# Mutating a minibinder against holo-[acyl-carrier-protein] synthase

The target was holo-[acyl-carrier-protein] synthase from Gammaproteobacteria.

Target sequence: MIFGIGTDIVRVARMQQDLDRFGERFAERILTANEMQEFRRNAGKANFLARRFAAKEAAVKALGTGFSQGVQLHDIEVAHDAQGKPLLEFRGRAREFMREKSITVSHISLADEQDHAVAFVTLETG

Starting binder: SGGVAGNYKDPEFQAIYAIFQELESQASRAAMRGDRREKRRIYREMERIKRILVSIVPESIRADVREDLKFILAFVAMI

Predicted starting complex, target first:
Amino acid sequence: MIFGIGTDIVRVARMQQDLDRFGERFAERILTANEMQEFRRNAGKANFLARRFAAKEAAVKALGTGFSQGVQLHDIEVAHDAQGKPLLEFRGRAREFMREKSITVSHISLADEQDHAVAFVTLETG
Amino acid sequence: SGGVAGNYKDPEFQAIYAIFQELESQASRAAMRGDRREKRRIYREMERIKRILVSIVPESIRADVREDLKFILAFVAMI
């Protein structure tokens, strides 16, 4: 059963501006430690951040919380399977909220063009 | 978080910082609803609260606190 759906669109230029202004500190506020390792290796840093921020924003929209009720950016990590398909991993308060609502399955799709990143997230109860 | 603002232990600062954090949560909910007018109103209130928070910290950490709070505002603007 579908619990919720979320979508988000992030302008890459806006992300580039914030990255230029705040440096890696900005990336560290969005990204988990694992994601920071990938970020540092990635040549398209603003596009990388835009995709990850869009993913996490879409996830919290699907949860229905936003970044409120204790749910934080670092609670959500984008990982990939062996074929490169994006997956979401939840921890901290986001994980607790999912347990409270019996949310057991997440799906994510990411797309980007030169100018924008887009994320779609669905959450299912088990 | 590891931010200088979040770690400053003064009771007056922490009370006002909690208001700032609650406004951030309200802005996120307004964004989720698509209520752009309300999000802008909350953003402006957060800017006012930021100026207060910056004014009451020791000079030695003032720039760092300002940057932490500007950083949070940048995220509010993106959502």

Every structure and binding effect described here was computed, and none was measured.

## Step 1: K70Y and F71I

Together, K70Y and F71I in the binder's third helix were predicted to be strongly beneficial. Lys70 had rested against the target's Phe22, with its positive charge close to that of target Arg21. Tyr70 kept the Phe22 contact without the like-charge pairing.

Ile71 lay against the target's Phe22, Phe26 and Arg29, as Phe71 had, and also reached Arg25. Nearby, binder Glu67 settled against Phe22 and Arg25, forming a salt bridge with the latter. Relief of repulsion and a closer fit may both have helped, though neither mutation was tried alone. The pair became the running best.

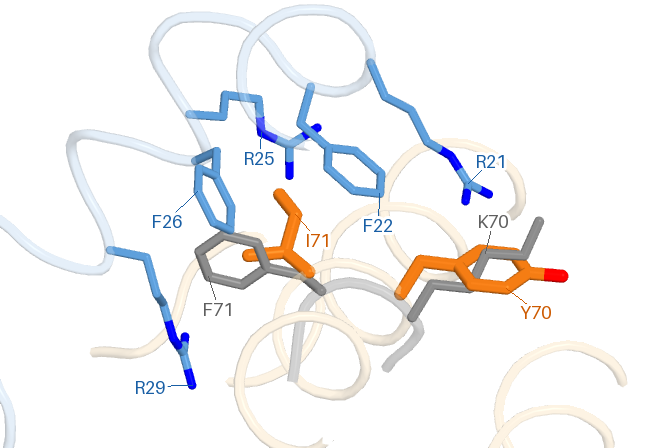
F71I and K70Y, with old side chains in gray, new ones in orange, and target Arg21, Phe22, Arg25, Phe26 and Arg29 in blue. Throughout, dashed lines are the polar contacts of just the one model drawn; the text goes by what most predictions agree on, which may be fewer bonds.

## Step 2: I71S and F75I

I71S with F75I, in the same helix, was predicted to be strongly deleterious. Ile71 and Phe75 had covered a largely hydrophobic target patch that included Phe22, Phe26 and Ile30. The variant could not be placed reliably on the target, so its contacts were unknown. Shrinking both side chains, and making one polar, plausibly left too little to cover that patch. Neither mutation was kept.

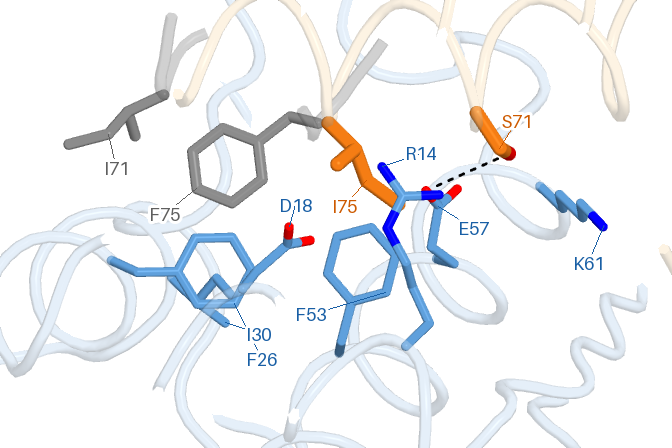
F75I and I71S, shown with target residues including Phe26, Ile30 and Phe53.

## Step 3: M32A

In the binder's first helix, M32A was predicted to be deleterious. Met32 had stretched across the target's Lys61 and the loop residues Gly64, Thr65 and Gly66, whereas alanine only grazed Thr65 and Gly66. Glycines leave a loop's backbone exposed, and a long, flexible methionine can lie along it. Alanine probably lacked the reach, and Met32 stayed.

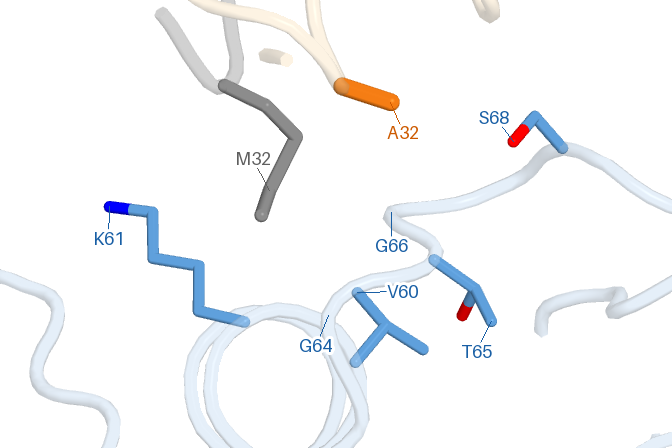
M32A beside target Lys61, Gly64, Thr65 and Gly66.

## Step 4: D68R and A74V

The prediction for D68R plus A74V, both in the third helix, was strongly deleterious. Binder Asp68 had formed a salt bridge with target Arg25, while Ala74 had lightly brushed the target's Arg14, Asp18, Phe22 and Phe26. No dependable model of the new complex emerged. Reversing a charge beside Arg25 could have turned attraction into repulsion, although crowding by valine could not be excluded. The running best was unchanged.

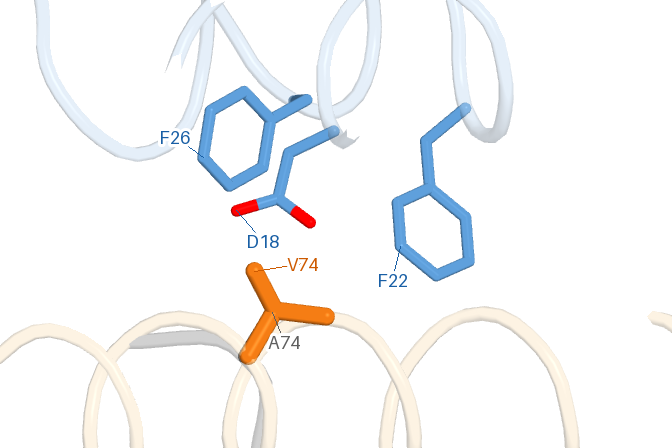
A74V laid onto the earlier design's pose, with target Asp18, Phe22 and Phe26.

## Step 5: D64W and M78F

D64W and M78F, far apart along the third helix, were predicted to be strongly deleterious as a pair. Asp64 had made only glancing contact with target Arg25, but Met78 had nestled among the target's Arg14, Met15, Phe26 and Phe53. The variant's position on the target was uncertain. Added aromatic bulk or the loss of a negative charge near Arg25 might have been responsible, and both mutations were dropped.

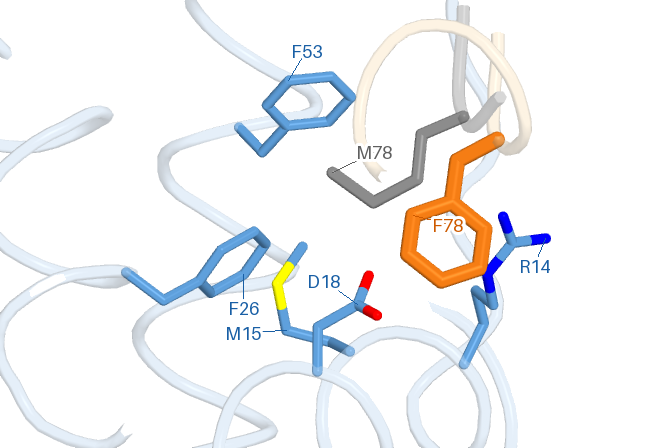
M78F superimposed on the earlier design's pose, among target Arg14, Met15, Asp18, Phe26 and Phe53.

## Step 6: M78F

On its own, M78F was predicted to be deleterious. Phe78 met the same target residues as methionine had, namely Arg14, Met15, Phe26 and Phe53, so the contacts did not explain the loss. A rigid ring may have fitted this recess less comfortably than a flexible chain. The milder penalty suggested that D64W had added to the damage in the previous step. Met78 was retained.

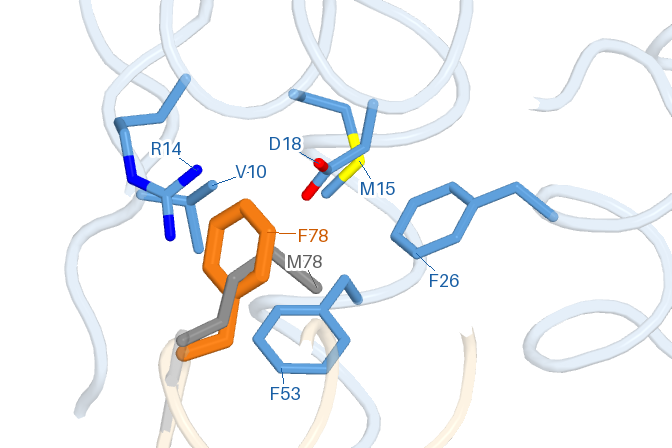
M78F with target Val10, Arg14, Met15, Asp18, Phe26 and Phe53.

## Step 7: S28I

A strongly deleterious effect was predicted for S28I in the first helix. Ser28 had both leaned against the target's Phe67 and hydrogen-bonded to its backbone. Isoleucine preserved the packing but had no hydroxyl to make the bond.

Other contacts shifted too. Binder Ala74 and Ile79 gained packing against target Phe22 and Phe53, respectively, while binder Met32 lost it with target Gly64, and binder Glu67 with target Arg25. The small serine probably held the helix close to the target's loop in a way that a bulky, nonpolar residue could not. Ser28 stayed.

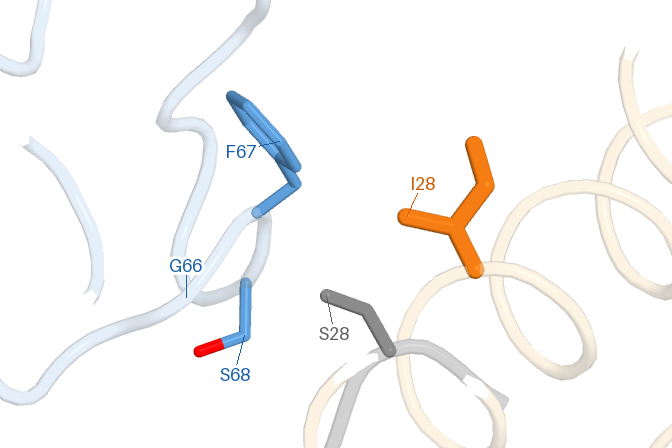
S28I next to target Gly66, Phe67 and Ser68.

## Step 8: S28E and I71R

Combining S28E in the first helix with I71R in the third was predicted to be strongly deleterious. The mutations replaced the serine bonded to target Phe67 and the isoleucine seated among target Phe22, Arg25, Phe26 and Arg29. With no trustworthy bound arrangement, the cause was uncertain. Glutamate may have been too long for the serine's place, and arginine would have brought positive charge between target arginines. The pair was discarded.

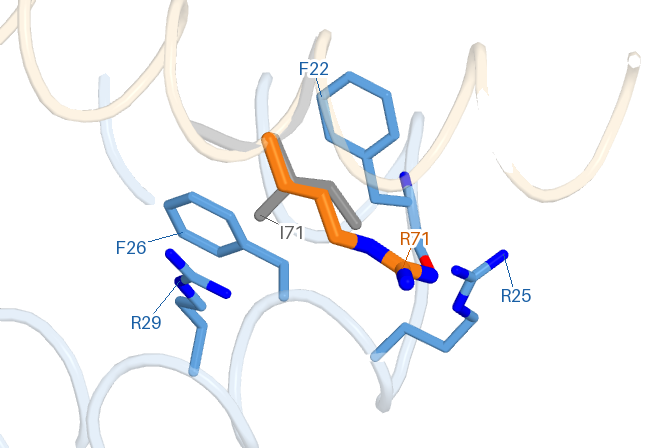
I71R laid onto the earlier design's pose, with target Phe22, Arg25, Phe26 and Arg29.

## Step 9: E24I

E24I, in the first helix, was predicted to be beneficial. Glu24 had only skimmed the target's Arg29, without forming a salt bridge. Ile24 skimmed it too and just reached target Phe67. A hydrophobic side chain may have suited the edge of that aromatic ring, though such faint contacts did not fully explain the gain. Ile24 joined Tyr70 and Ile71 in the running best.

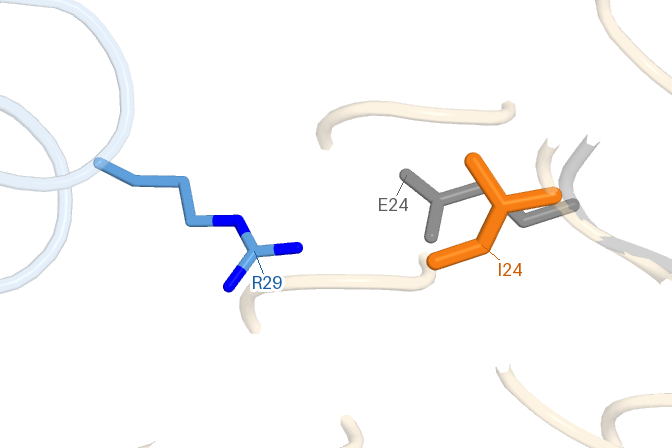
E24I near the target's Arg29.

## Step 10: R29Q

The binder's R29Q, also in the first helix, was predicted to be neutral. Arginine and glutamine both rested against target Ser68, which suggested that this contact did not depend on a positive charge. The running best kept its arginine.

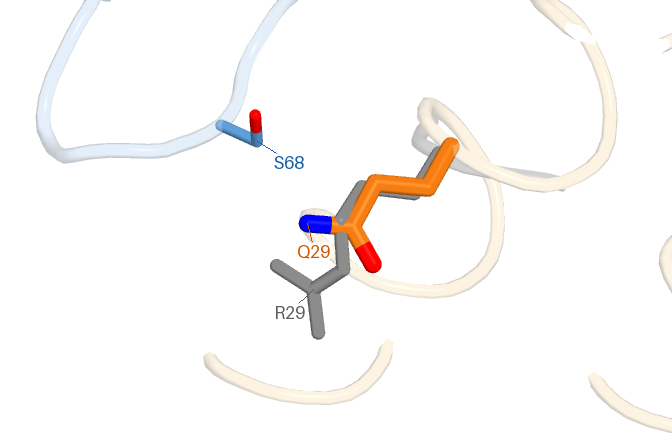
The binder's R29Q beside target Ser68.

## Step 11: Y70F and A74S

For Y70F with A74S in the third helix, the predicted effect was neutral. Phe70 lay against target Phe22 just as tyrosine had, so that contact did not need the hydroxyl. Where Ala74 had hardly met the target, Ser74 hydrogen-bonded to its Arg14 and Asp18, including a backbone bond with Arg14. Polar groups must give up water to pair at an interface, which may have cancelled the gain, or the mutations may have offset each other. Neither was carried forward.

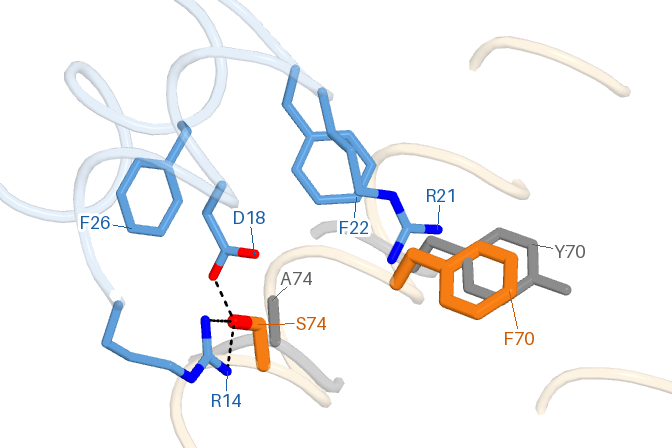
A74S and Y70F with target Arg14, Asp18, Arg21, Phe22 and Phe26.

## Step 12: S28F and F75H

S28F in the first helix and F75H in the third were jointly predicted to be strongly deleterious. In the running best, Ser28 bonded to the backbone of target Phe67, and Phe75 lay against target Leu73. The variant had no reliably modelled binding mode. Phenylalanine could not have supplied serine's hydrogen bond, and histidine would have put a polar ring on a greasy surface, so either could have hurt. Both were set aside.

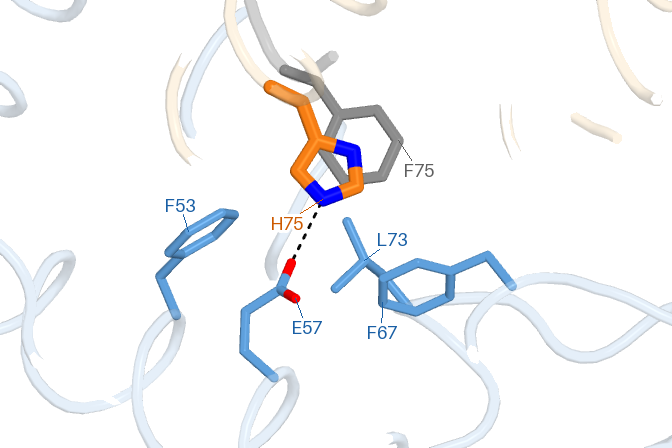
F75H with target Phe53, Glu57, Phe67 and Leu73.

## Step 13: I71W and A74Y

The third-helix pair I71W and A74Y was predicted to be strongly deleterious. Trp71 still met the target's Phe22, Phe26 and Arg29 but lost Arg25. Tyr74 reached much further than alanine, hydrogen-bonding to target Arg14 and Asp18 and pressing against them and Phe26. Binder Glu67 and Asp68 also gained salt bridges to target Arg29.

On the first helix, however, binder Ser28, Arg29 and Met32 lost their packing against target Phe67, Ser68 and Gly66, respectively. The large rings may have shifted the binder, enriching one helix's contacts at the other's expense. The running best stood.

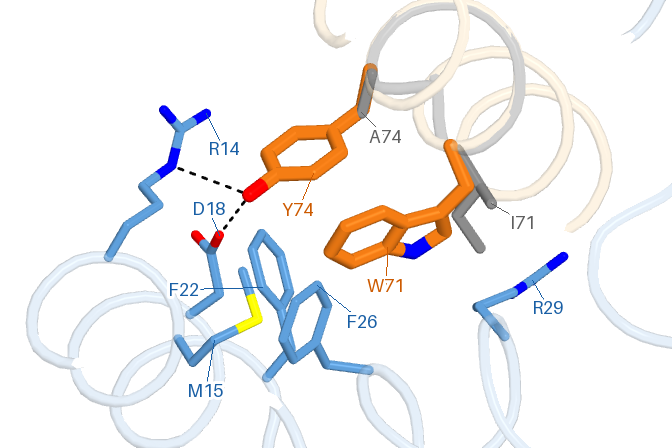
I71W and A74Y, with the old binder laid onto the new pose, among target Arg14, Asp18, Phe22, Phe26 and Arg29.

## Step 14: M32S

M32S in the first helix was predicted to be deleterious. Met32 had spanned the target's Lys61, Gly64 and Gly66, while serine scarcely reached Gly66. Since nonpolar alanine had fared similarly, lost length seemed a likelier cause than added polarity. Methionine remained.

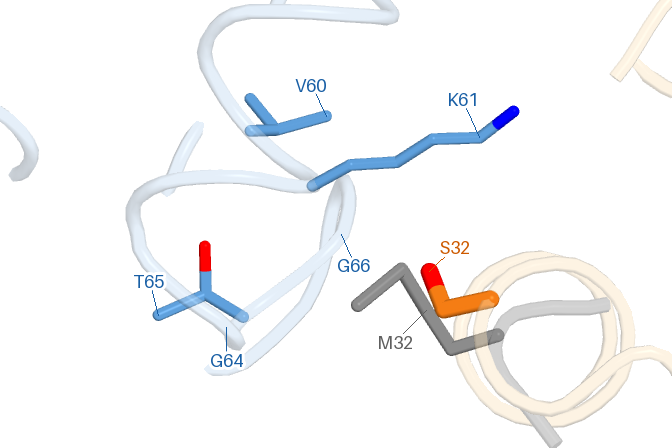
M32S beside target Val60, Lys61, Gly64, Thr65 and Gly66.

## Step 15: A74T

A neutral effect was predicted for A74T in the third helix. Threonine turned alanine's light touches on target Asp18 and Phe26 into closer packing. As with serine, extra contact here brought no clear advantage, perhaps because covering the charged Asp18 carried a cost of its own. The running best kept Ala74.

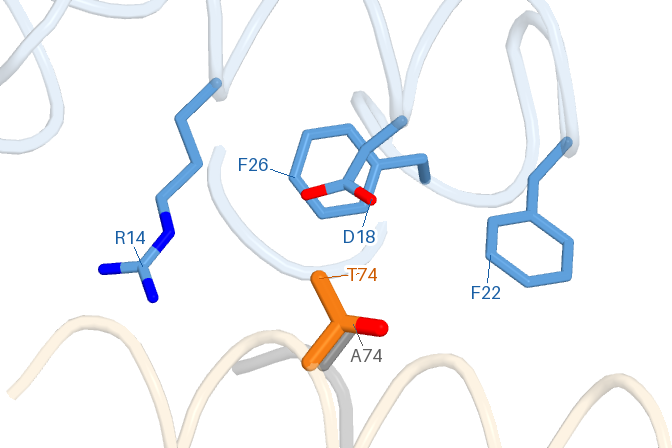
A74T with target Arg14, Asp18, Phe22 and Phe26.

## Step 16: I72T and F75L

I72T and F75L, both in the third helix, were predicted to be beneficial together. Ile72 had only brushed the target's Arg29, whereas Thr72 hydrogen-bonded to it, and binder Asp68 gained a backbone hydrogen bond with the same arginine. Phe75 had been packing against target Leu73 alone, but Leu75 also engaged the target's Phe26, Arg29 and Ile30. A polar partner for the arginine and a better-fitting hydrophobic side chain may each have contributed, but their effects were not separated. This variant became the running best.

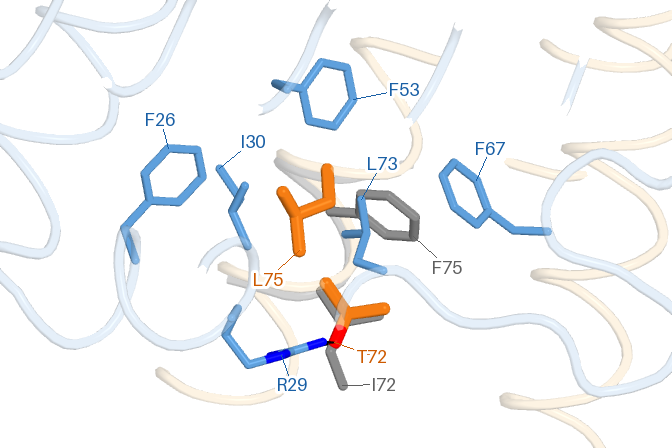
F75L and I72T with target Phe26, Arg29, Ile30, Phe53, Phe67 and Leu73.

## E24I, K70Y, F71I, I72T and F75L together

The best design overall carried E24I, K70Y, F71I, I72T and F75L. Relative to the start, this set was predicted to be strongly beneficial, and the interface was modelled with confidence.

Final binder: SGGVAGNYKDPEFQAIYAIFQELISQASRAAMRGDRREKRRIYREMERIKRILVSIVPESIRADVREDLYITLALVAMI

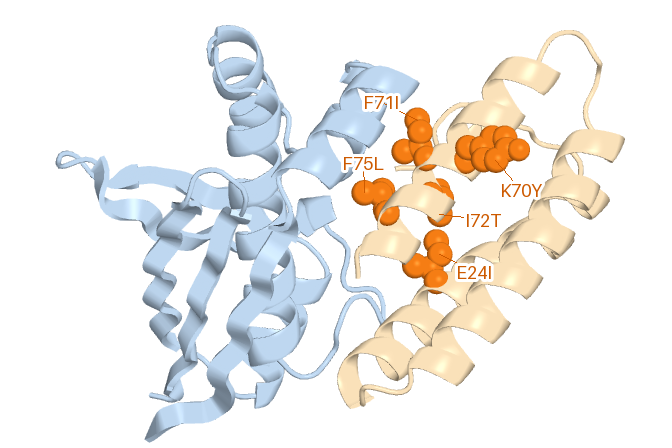
The whole final complex, with the target in pale blue, the binder in pale orange and side chains that differ from the start as orange spheres.

## What this target wants from a binder

The predictions favored a binder that held the target's loop with one helix and its helical surface with another. On the loop side, that meant a small hydrogen-bonding serine at binder position 28 for the backbone of target Phe67, and a long methionine at 32 across target Lys61, Gly64 and Gly66. Isoleucine was preferred to glutamate at binder position 24, while 29 accepted arginine or glutamine.

On the other side, the predictions favored medium-sized, nonaromatic hydrophobic residues, the binder's Ile71, Leu75 and Met78, over the target patch around Phe22, Phe26, Ile30 and Phe53. An uncharged aromatic ring suited binder position 70. The binder's Asp64, Glu67 and Asp68 paired with target Arg25, and its Thr72 with target Arg29. The preferences at 70, 71, 72 and 75 rested on paired mutations, so they were less certain individually.

The predictions disfavored a bulky residue at binder position 28, a short one at 32 and phenylalanine at 78. Paired mutations also argued against positive charge near the target's arginines, polar residues at 71 or 75, and large rings at both 71 and 74. Extra contacts at 74 earned no predicted benefit, so they gave no reason to risk the binder's hold on the loop.